User: The target is the MGS-like domain of the bifunctional purine biosynthesis protein PurH from Caldicellulosiruptor saccharolyticus.

Target sequence: MTKKAIISVYNKDGILEFAKELKNLGYEIISTGGTMKYLKENRIDVINISDVTNFPEILDGRVKTLHPNIHAGILAIKDNEEHVKTLNDLNISTIDMVVVNLYPFKETIFRENVAFEDVIENIDIGGPTMLRAAAKNFKYITVII

Starting minibinder: QFVLKTQKELENAAKFVKKMEKIEDRGGPIEEGLAVFRKTLEKHKDDPDLVEFLKMLFPSYFLFQ

Modelled complex:
């Protein structure tokens, strides 16, 4: 089974070199949004998360990683034959690594002239939700921040 | 710089998530979730890498700090 990493980062410093090392190790990279655009522009082969879910990014990107196919891939117990069979029957790939860093929310709310609406829009939901799933399945998931 | 989370950090995170999910699943009041959040961060205050990781898991509770 080819190992799979989800990469979704706000701060892209060093992500290109990291992604190249993952590809050298034989990982497939799943990504979305600005992270995917940046990696593709720098000639890193990545899978769009919408191709994994068969569901488009909607609501201005507020819904992109919040899908059962992503979370089942993160939560599957890889030594459990029933879990593996279920994922295979549903055409869901297991996930081996989650690479997430979050928007620097604290620094954003201390900016001069920040509107409340901008603060709310910058609350990240997808990243923390994937991190919680990965922590729950810590025996099988590598987490990089 | 990319930081690998250790098995111990992930195990502590899993315990924290379990406590928070239990409160959420029964519809517990926000104050109960905040208490667990604050207590967990204080418990691990001497491990700033773990504290920052735990904060990332529930950013909405961080707003109430």
């Amino acid at each position: 089974m080819t190992k799979k990493a989800i990469i979704s980062v706000y701060n892209k410093d060093g992500i290109l070199e990291f992604a190249k090392e993952l590809k050298n190790l034989g990982y497939e990279i799943i990504s979305t949004g600005g992270t995917m655009k940046y990696l593709k522009e720098n000639r890193i082969d990545v899978i769009n998360i919408s191709d994994v879910t068969n569901f488009p990014e909607i609501l201005d990107g507020r819904v992109k990683t919040l899908h059962p196919n992503i979370h089942a891939g993160i939560l599957a117990i890889k030594d459990n034959e029933e879990h593996v069979k279920t994922l295979n029957d549903l055409n869901i790939s297991t996930i081996d690594m989650v690479v997430v860093n979050l928007y620097p929310f604290k620094e954003t709310i201390f900016r001069e002239n920040v509107a409340f609406e901008d603060v709310i829009e910058n609350i990240d939901i997808g990243g923390p939700t994937m991190l919680r799933a990965a922590a729950k399945n810590f025996k099988y998931i590598t987490v990089i921040i | 710089q990319f930081v690998l989370k250790t098995q111990k950090e992930l195990e502590n995170a899993a315990k924290f998530v379990k406590k928070m999910e239990k409160i959420e699943d029964r519809g517990g009041p926000i104050e109960e979730g905040l208490a667990v959040f604050r207590k967990t961060l204080e418990k691990h205050k001497d491990d700033p890498d773990l504290v920052e990781f735990l904060k990332m898991l529930f950013p909405s509770y961080f707003l109430f700090q």

Model: All structures and outcomes here are computed rather than measured, so real binding may differ.

User: The first candidate puts lysine in place of the binder's Leu4 and phenylalanine in place of Ala13. Leu4, in the opening loop, rests against the target's Ile144, while Ala13, in helix 1, grazes its Ala135. What happens?

Model: Predicted affinity falls sharply, and no reliable bound structure emerges. A charge may suit Ile144 poorly, or the ring may crowd Ala135. The starting design remains the parent for further swaps.

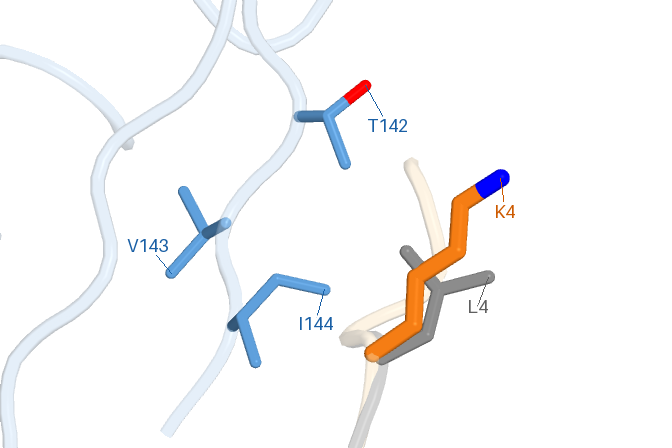
Lysine in place of Leu4 near the target's Thr142, Val143 and Ile144, with the old side chain gray, the new one orange and target residues blue. Each close-up shows one of several predicted models, with close polar atoms joined by dashes; the text follows the consensus of the predictions, so the two can differ.

User: What about glutamine in place of Lys5, with phenylalanine in place of Leu57? Lys5 makes a backbone hydrogen bond with the target's Val143 and touches Val143 and Ile145. Leu57, in helix 3, lies against the target's Leu131 and Arg132, with a backbone hydrogen bond to the latter.

Model: There is a large fall in predicted affinity, and the binder's placement becomes uncertain. The ring may be too bulky for that spot, though glutamine could also be responsible.

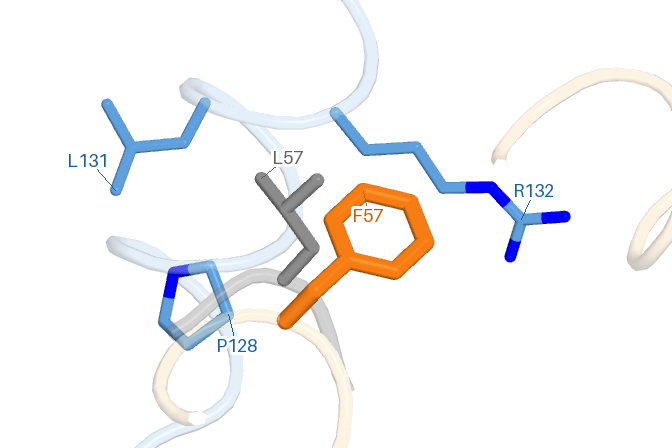
Phenylalanine in place of Leu57, beside the target's Pro128, Leu131 and Arg132.

User: And valine in place of Leu57, with lysine in place of Leu10, a helix 1 residue touching the target's Phe138 and Val143?

Model: Predicted affinity again falls steeply, with no dependable pose. Lysine brings charge to a greasy patch and valine has less reach than leucine, so either could be the cause.

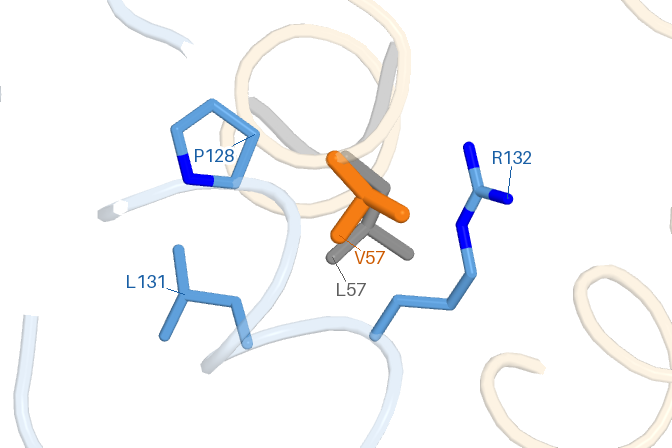
Valine in place of Leu57, with the target's Pro128, Leu131 and Arg132.

User: Suppose the only swap is valine in place of Leu4, next to the target's Ile144.

Model: Predicted affinity holds about level, so the parent stays. Valine still meets Ile144, and the binder's Gln7 gains a hydrogen bond to the backbone of the target's Phe138. A smaller hydrophobic side chain seems sufficient here.

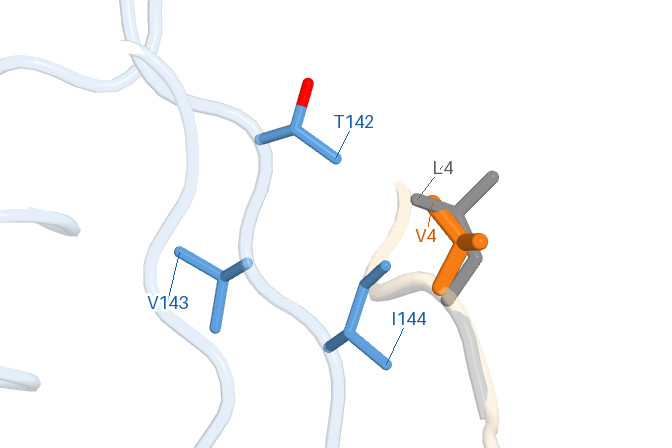
Valine in place of Leu4, by the target's Thr142, Val143 and Ile144.

User: Next comes glutamine in place of Met56, with serine in place of Leu63. Met56, in helix 3, contacts the target's Leu102, Leu131 and Ile145. Leu63, in helix 4, contacts its Phe105.

Model: Predicted affinity falls. Glutamine keeps only Leu102, and serine just brushes Phe105. Both polar replacements give up hydrophobic contact, which probably explains the loss, but their shares cannot be separated.

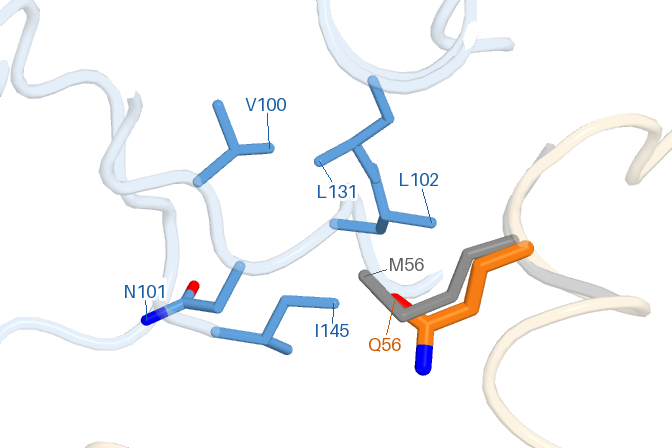
Glutamine in place of Met56, among the target's Leu102, Leu131 and Ile145.

User: How does glutamate in place of Leu57 fare, where leucine meets the target's Leu131 and Arg132?

Model: Predicted affinity falls a long way, leaving no trustworthy pose. Glutamate might seem a partner for arginine, but this position apparently needs a nonpolar group against Leu131 and the hydrocarbon stretch of Arg132.

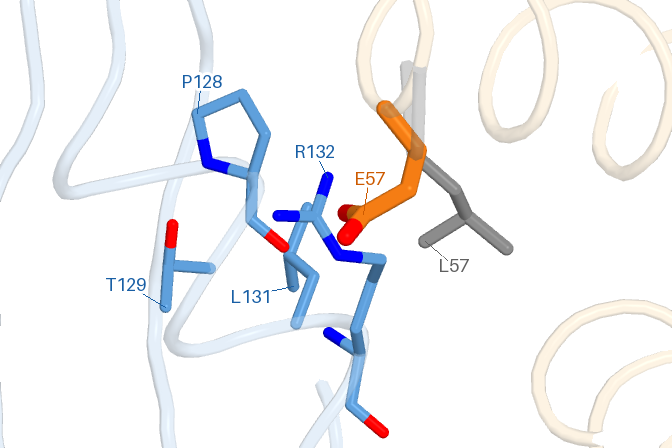
Glutamate in place of Leu57, laid onto the parent's pose near the target's Leu131 and Arg132.

User: The binder's Pro59, in helix 4, sits against the target's Pro128. What does leucine in place of Pro59 do?

Model: It brings a steep fall in predicted affinity, and the complex cannot be modelled with confidence. Leucine is also nonpolar, so proline's compact shape or its restraint on the backbone may be what matters.

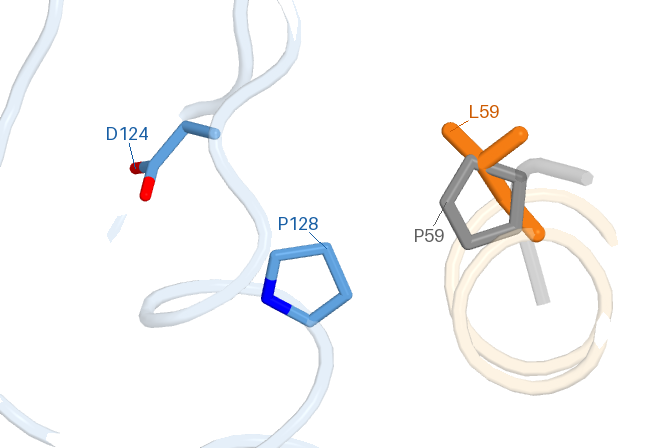
Leucine in place of Pro59, near the target's Asp124 and Pro128.

User: What about isoleucine in place of Leu57, with its contacts to the target's Leu131 and Arg132?

Model: Predicted affinity falls, though less than with glutamate. Isoleucine still touches Arg132 but loses Leu131 and the backbone hydrogen bond, while the binder's Gln7 gains a bond to the target's Phe138 backbone. Isoleucine is leucine's size but branches nearer the backbone, which suggests that shape matters here.

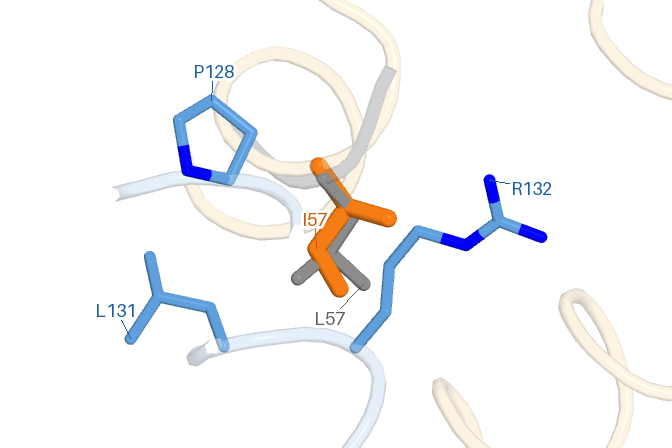
Isoleucine in place of Leu57, alongside the target's Pro128, Leu131 and Arg132.

User: Consider glycine in place of Phe2, with asparagine in place of Gln7. Phe2, in the opening loop, nestles among the target's Gly14, Ile15, Phe18, Val99 and Ile144. Gln7, in helix 1, touches its Phe138.

Model: Predicted affinity falls, and the binding arrangement is left in doubt. Removing the ring probably uncovers a hydrophobic patch, although the shorter asparagine may contribute too.

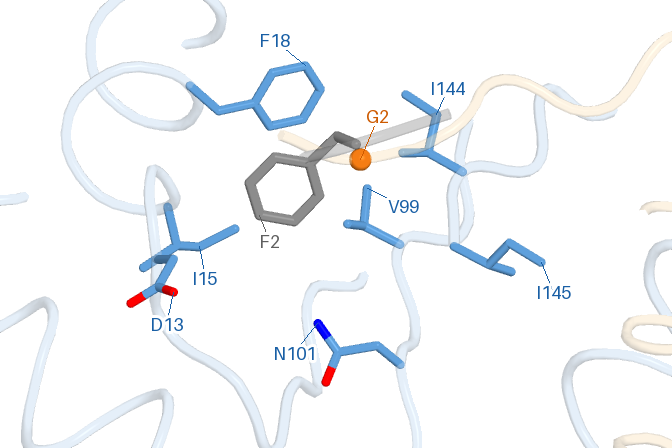
Glycine in place of Phe2, near the target's Ile15, Phe18, Val99 and Ile144.

User: And glutamine in place of Pro59, opposite the target's Pro128?

Model: The fall in predicted affinity is large, and no convincing pose remains. Both a polar and a nonpolar replacement fare badly, pointing to proline's own geometry.

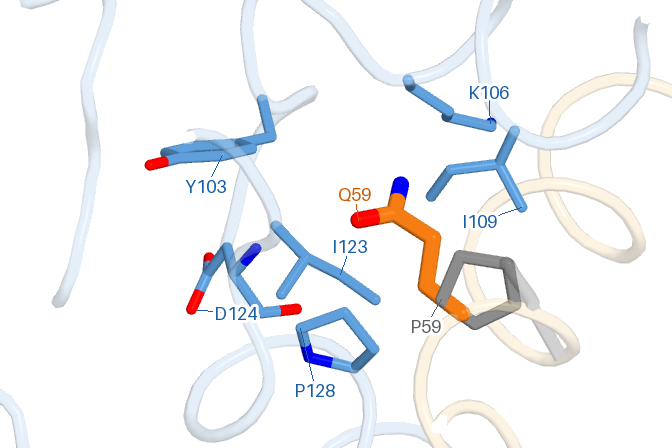
Glutamine in place of Pro59, with the target's Lys106, Asp124 and Pro128.

User: What happens with valine in place of Leu63, which leans on the target's Phe105?

Model: Predicted affinity is essentially unchanged. Valine keeps the Phe105 contact, so a modest hydrophobic group appears to be enough. The parent is still the starting design.

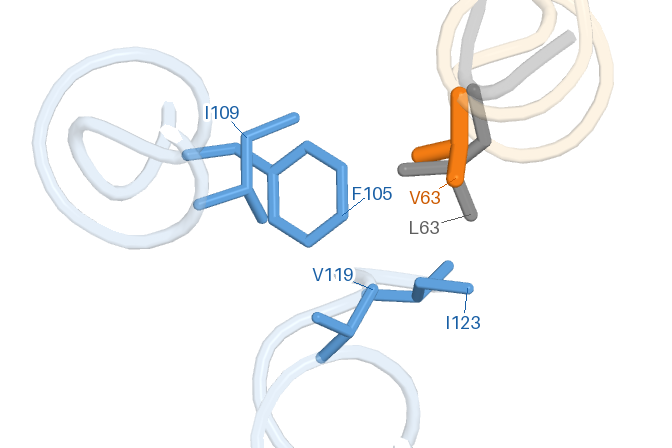
Valine in place of Leu63, near the target's Phe105 and Ile109.

User: Now methionine in place of Phe2, whose ring contacts the target's Gly14, Ile15, Phe18, Val99 and Ile144?

Model: Predicted affinity rises, and this candidate becomes the parent. Methionine keeps Ile15, Phe18 and Ile144 but lets go of Gly14 and Val99. The contacts alone do not explain the gain, though a flexible chain may settle more comfortably than a rigid ring.

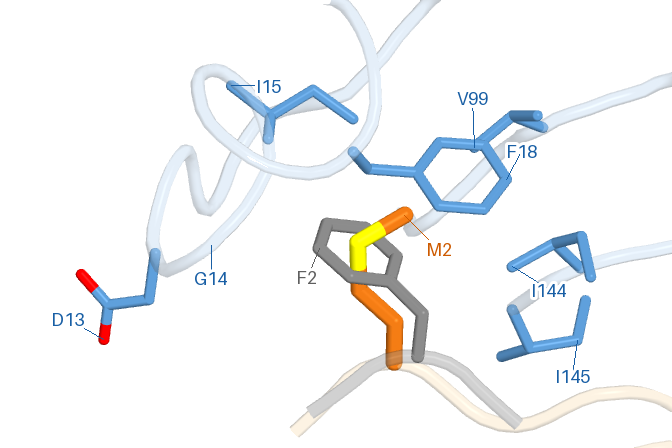
Methionine in place of Phe2, among the target's Ile15, Phe18, Val99 and Ile144.

User: On that parent, take isoleucine in place of Leu4 and tyrosine in place of Phe58. Leu4 touches the target's Ile144, and Phe58, in the loop after helix 3, touches its Arg132.

Model: With this pair predicted affinity rises, and both swaps carry forward. Each new residue keeps its predecessor's partner, while the binder's Val17 and Glu21 now press against the target's Lys136. Isoleucine may favor an extended backbone beside the target's strand, and tyrosine offers arginine a ring with a polar edge. Neither can be credited alone.

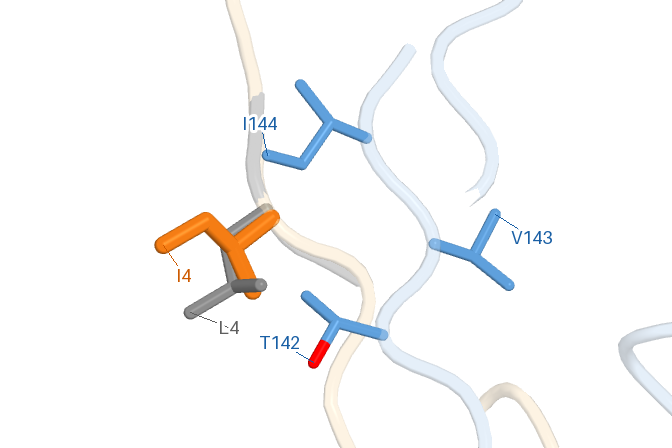
Isoleucine in place of Leu4, beside the target's Thr142, Val143 and Ile144.

User: What of methionine in place of Lys5, which lies across the target's Val143 and Ile145 and hydrogen bonds to the Val143 backbone?

Model: Predicted affinity rises, giving a new parent. Methionine preserves those interactions, and an uncharged chain likely suits these hydrophobic neighbors better. The binder's Phe53 also reaches the target's Ala135, and Met56 reaches its Asn101, while Glu21 loses its close packing with Lys136.

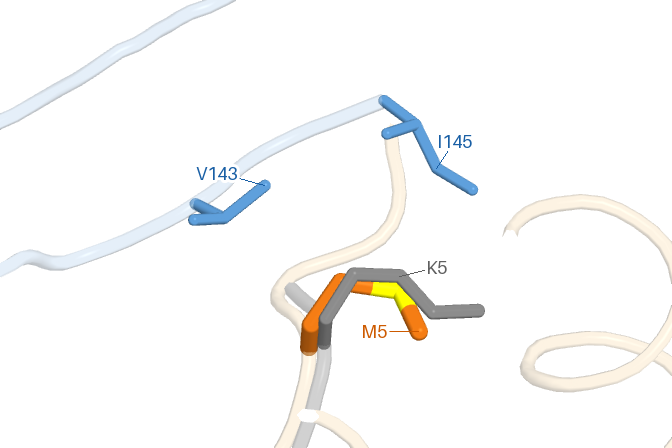
Methionine in place of Lys5, with the target's Val143 and Ile145.

User: How about phenylalanine in place of Leu10 and arginine in place of Tyr58? Leu10 meets the target's Phe138 and Val143, and Tyr58 its Arg132.

Model: Predicted affinity falls heavily, with no reliable placement of the binder, so the parent stands. The new arginine could repel Arg132, or the ring could overfill leucine's space.

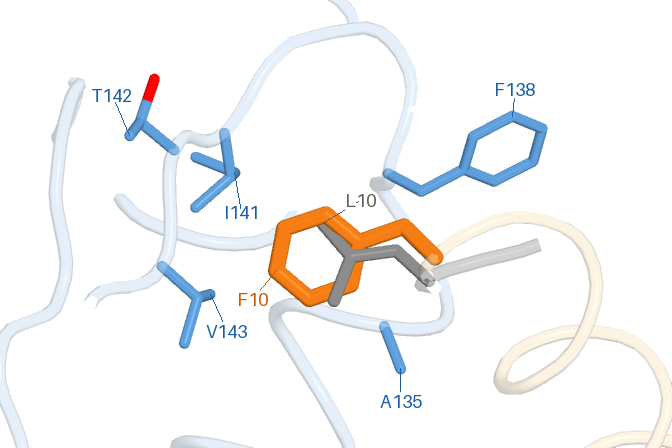
Phenylalanine in place of Leu10, near the target's Ala135, Phe138 and Val143.

User: Another candidate has glycine in place of Ala14 and leucine in place of Phe53. Ala14, in helix 1, skims the target's Ala135, Lys136 and Phe138. Phe53, in helix 3, contacts its Leu131, Ala135, Val143 and Ile145.

Model: Predicted affinity rises, and both swaps join the parent. Glycine lightly touches Ala135 and Lys136, while leucine keeps Leu131 and Ile145. The binder's Glu21 regains its packing with the target's Lys136, Glu52 reaches Ile145, and Met56 reaches Val100. Smaller side chains may let the helices settle closer, but neither swap is tested alone.

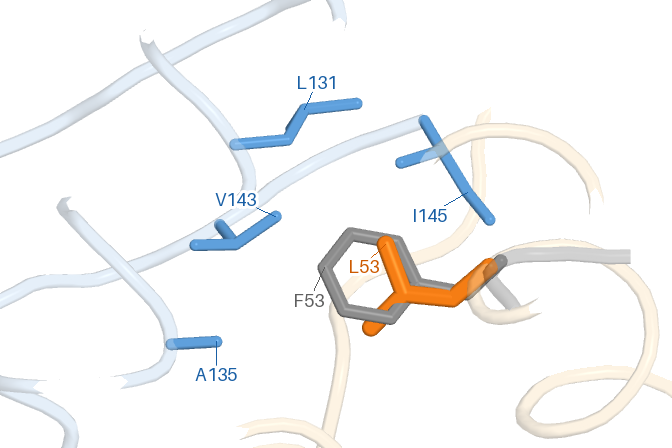
Leucine in place of Phe53, amid the target's Leu131, Ala135, Val143 and Ile145.

User: The binder's Val3, in the opening loop, forms a backbone hydrogen bond with the target's Ile145. What about leucine in place of Val3?

Model: Predicted affinity barely moves, and the swap is not kept. Leucine retains the bond and adds packing against Ile145, suggesting that this position contributes mainly through its backbone.

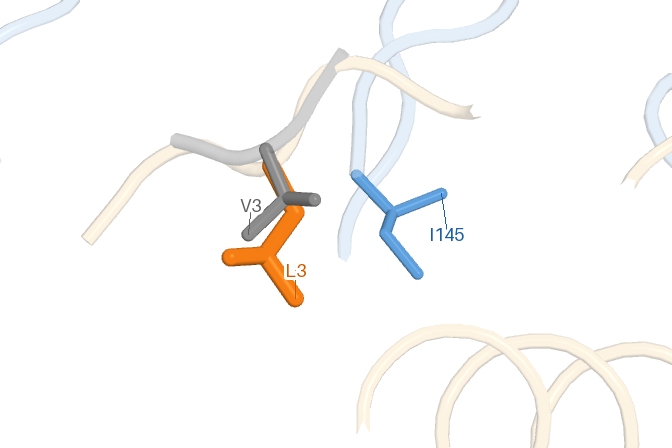
Leucine in place of Val3, next to the target's Ile145.

User: And lysine in place of Glu11, with phenylalanine in place of Leu63? Glu11, in helix 1, touches the target's Phe138, and Leu63 its Phe105.

Model: Predicted affinity stays about the same, so the parent is retained. Lysine still touches Phe138, and phenylalanine meets both Phe105 and the target's Ile109. Both positions seem tolerant, unless opposing effects cancel.

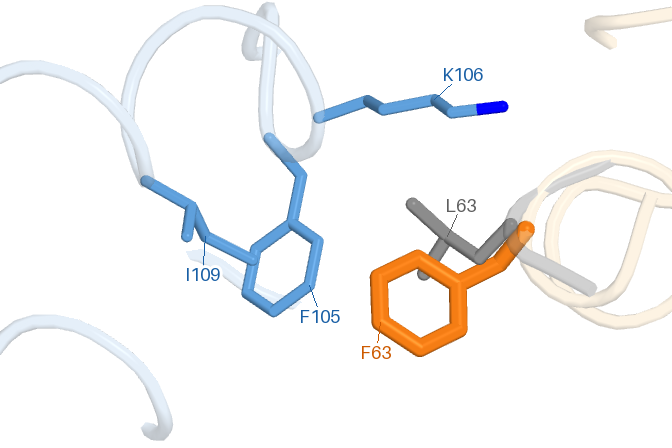
Phenylalanine in place of Leu63, by the target's Phe105, Lys106 and Ile109.

User: Which design comes out best overall?

Model: The current parent, which carries Met2, Ile4, Met5, Gly14, Leu53 and Tyr58. Its predicted affinity is far above that of the start, and its interface is modelled confidently.

Final sequence: QMVIMTQKELENAGKFVKKMEKIEDRGGPIEEGLAVFRKTLEKHKDDPDLVELLKMLYPSYFLFQ

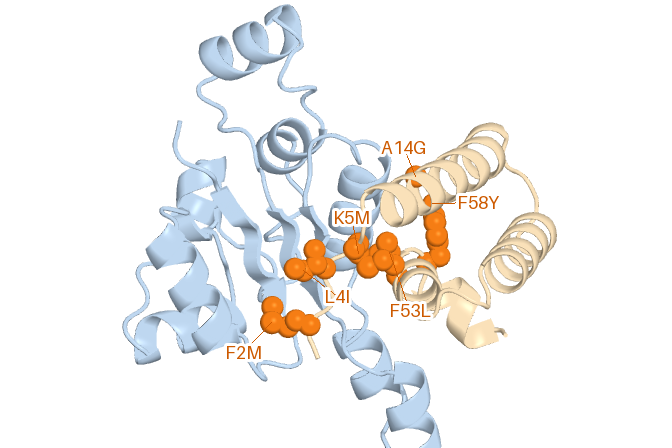
The whole final complex, with the target pale blue, the binder pale orange and side chains that differ from the start as orange spheres.

User: What does this target want from a binder?

Model: The predictions favor an extended opening segment whose positions 3 and 5 make backbone hydrogen bonds with the target's Ile145 and Val143. Along it, they favor methionine at 2 and 5 and a branched hydrophobic residue at 4.

Around the target's Leu131 and Arg132, they favor the binder's Met56, Leu57 and an aromatic ring at 58, followed by Pro59 against the target's Pro128. Leu57 and Pro59 look least replaceable, since each loses predicted affinity even with another nonpolar residue. Leu53 and Gly14 are favored as a pair.

The best design also keeps Leu10 against the target's Phe138, Glu21 in a salt bridge with its Lys136, and a hydrophobic residue at 63, where size seems flexible, against its Phe105.

The predictions argue against charged or polar replacements at the hydrophobic contacts, and against extra bulk at 10, 13 or 57, though much of that evidence comes from paired swaps. They appear to reward a good fit more than added contacts.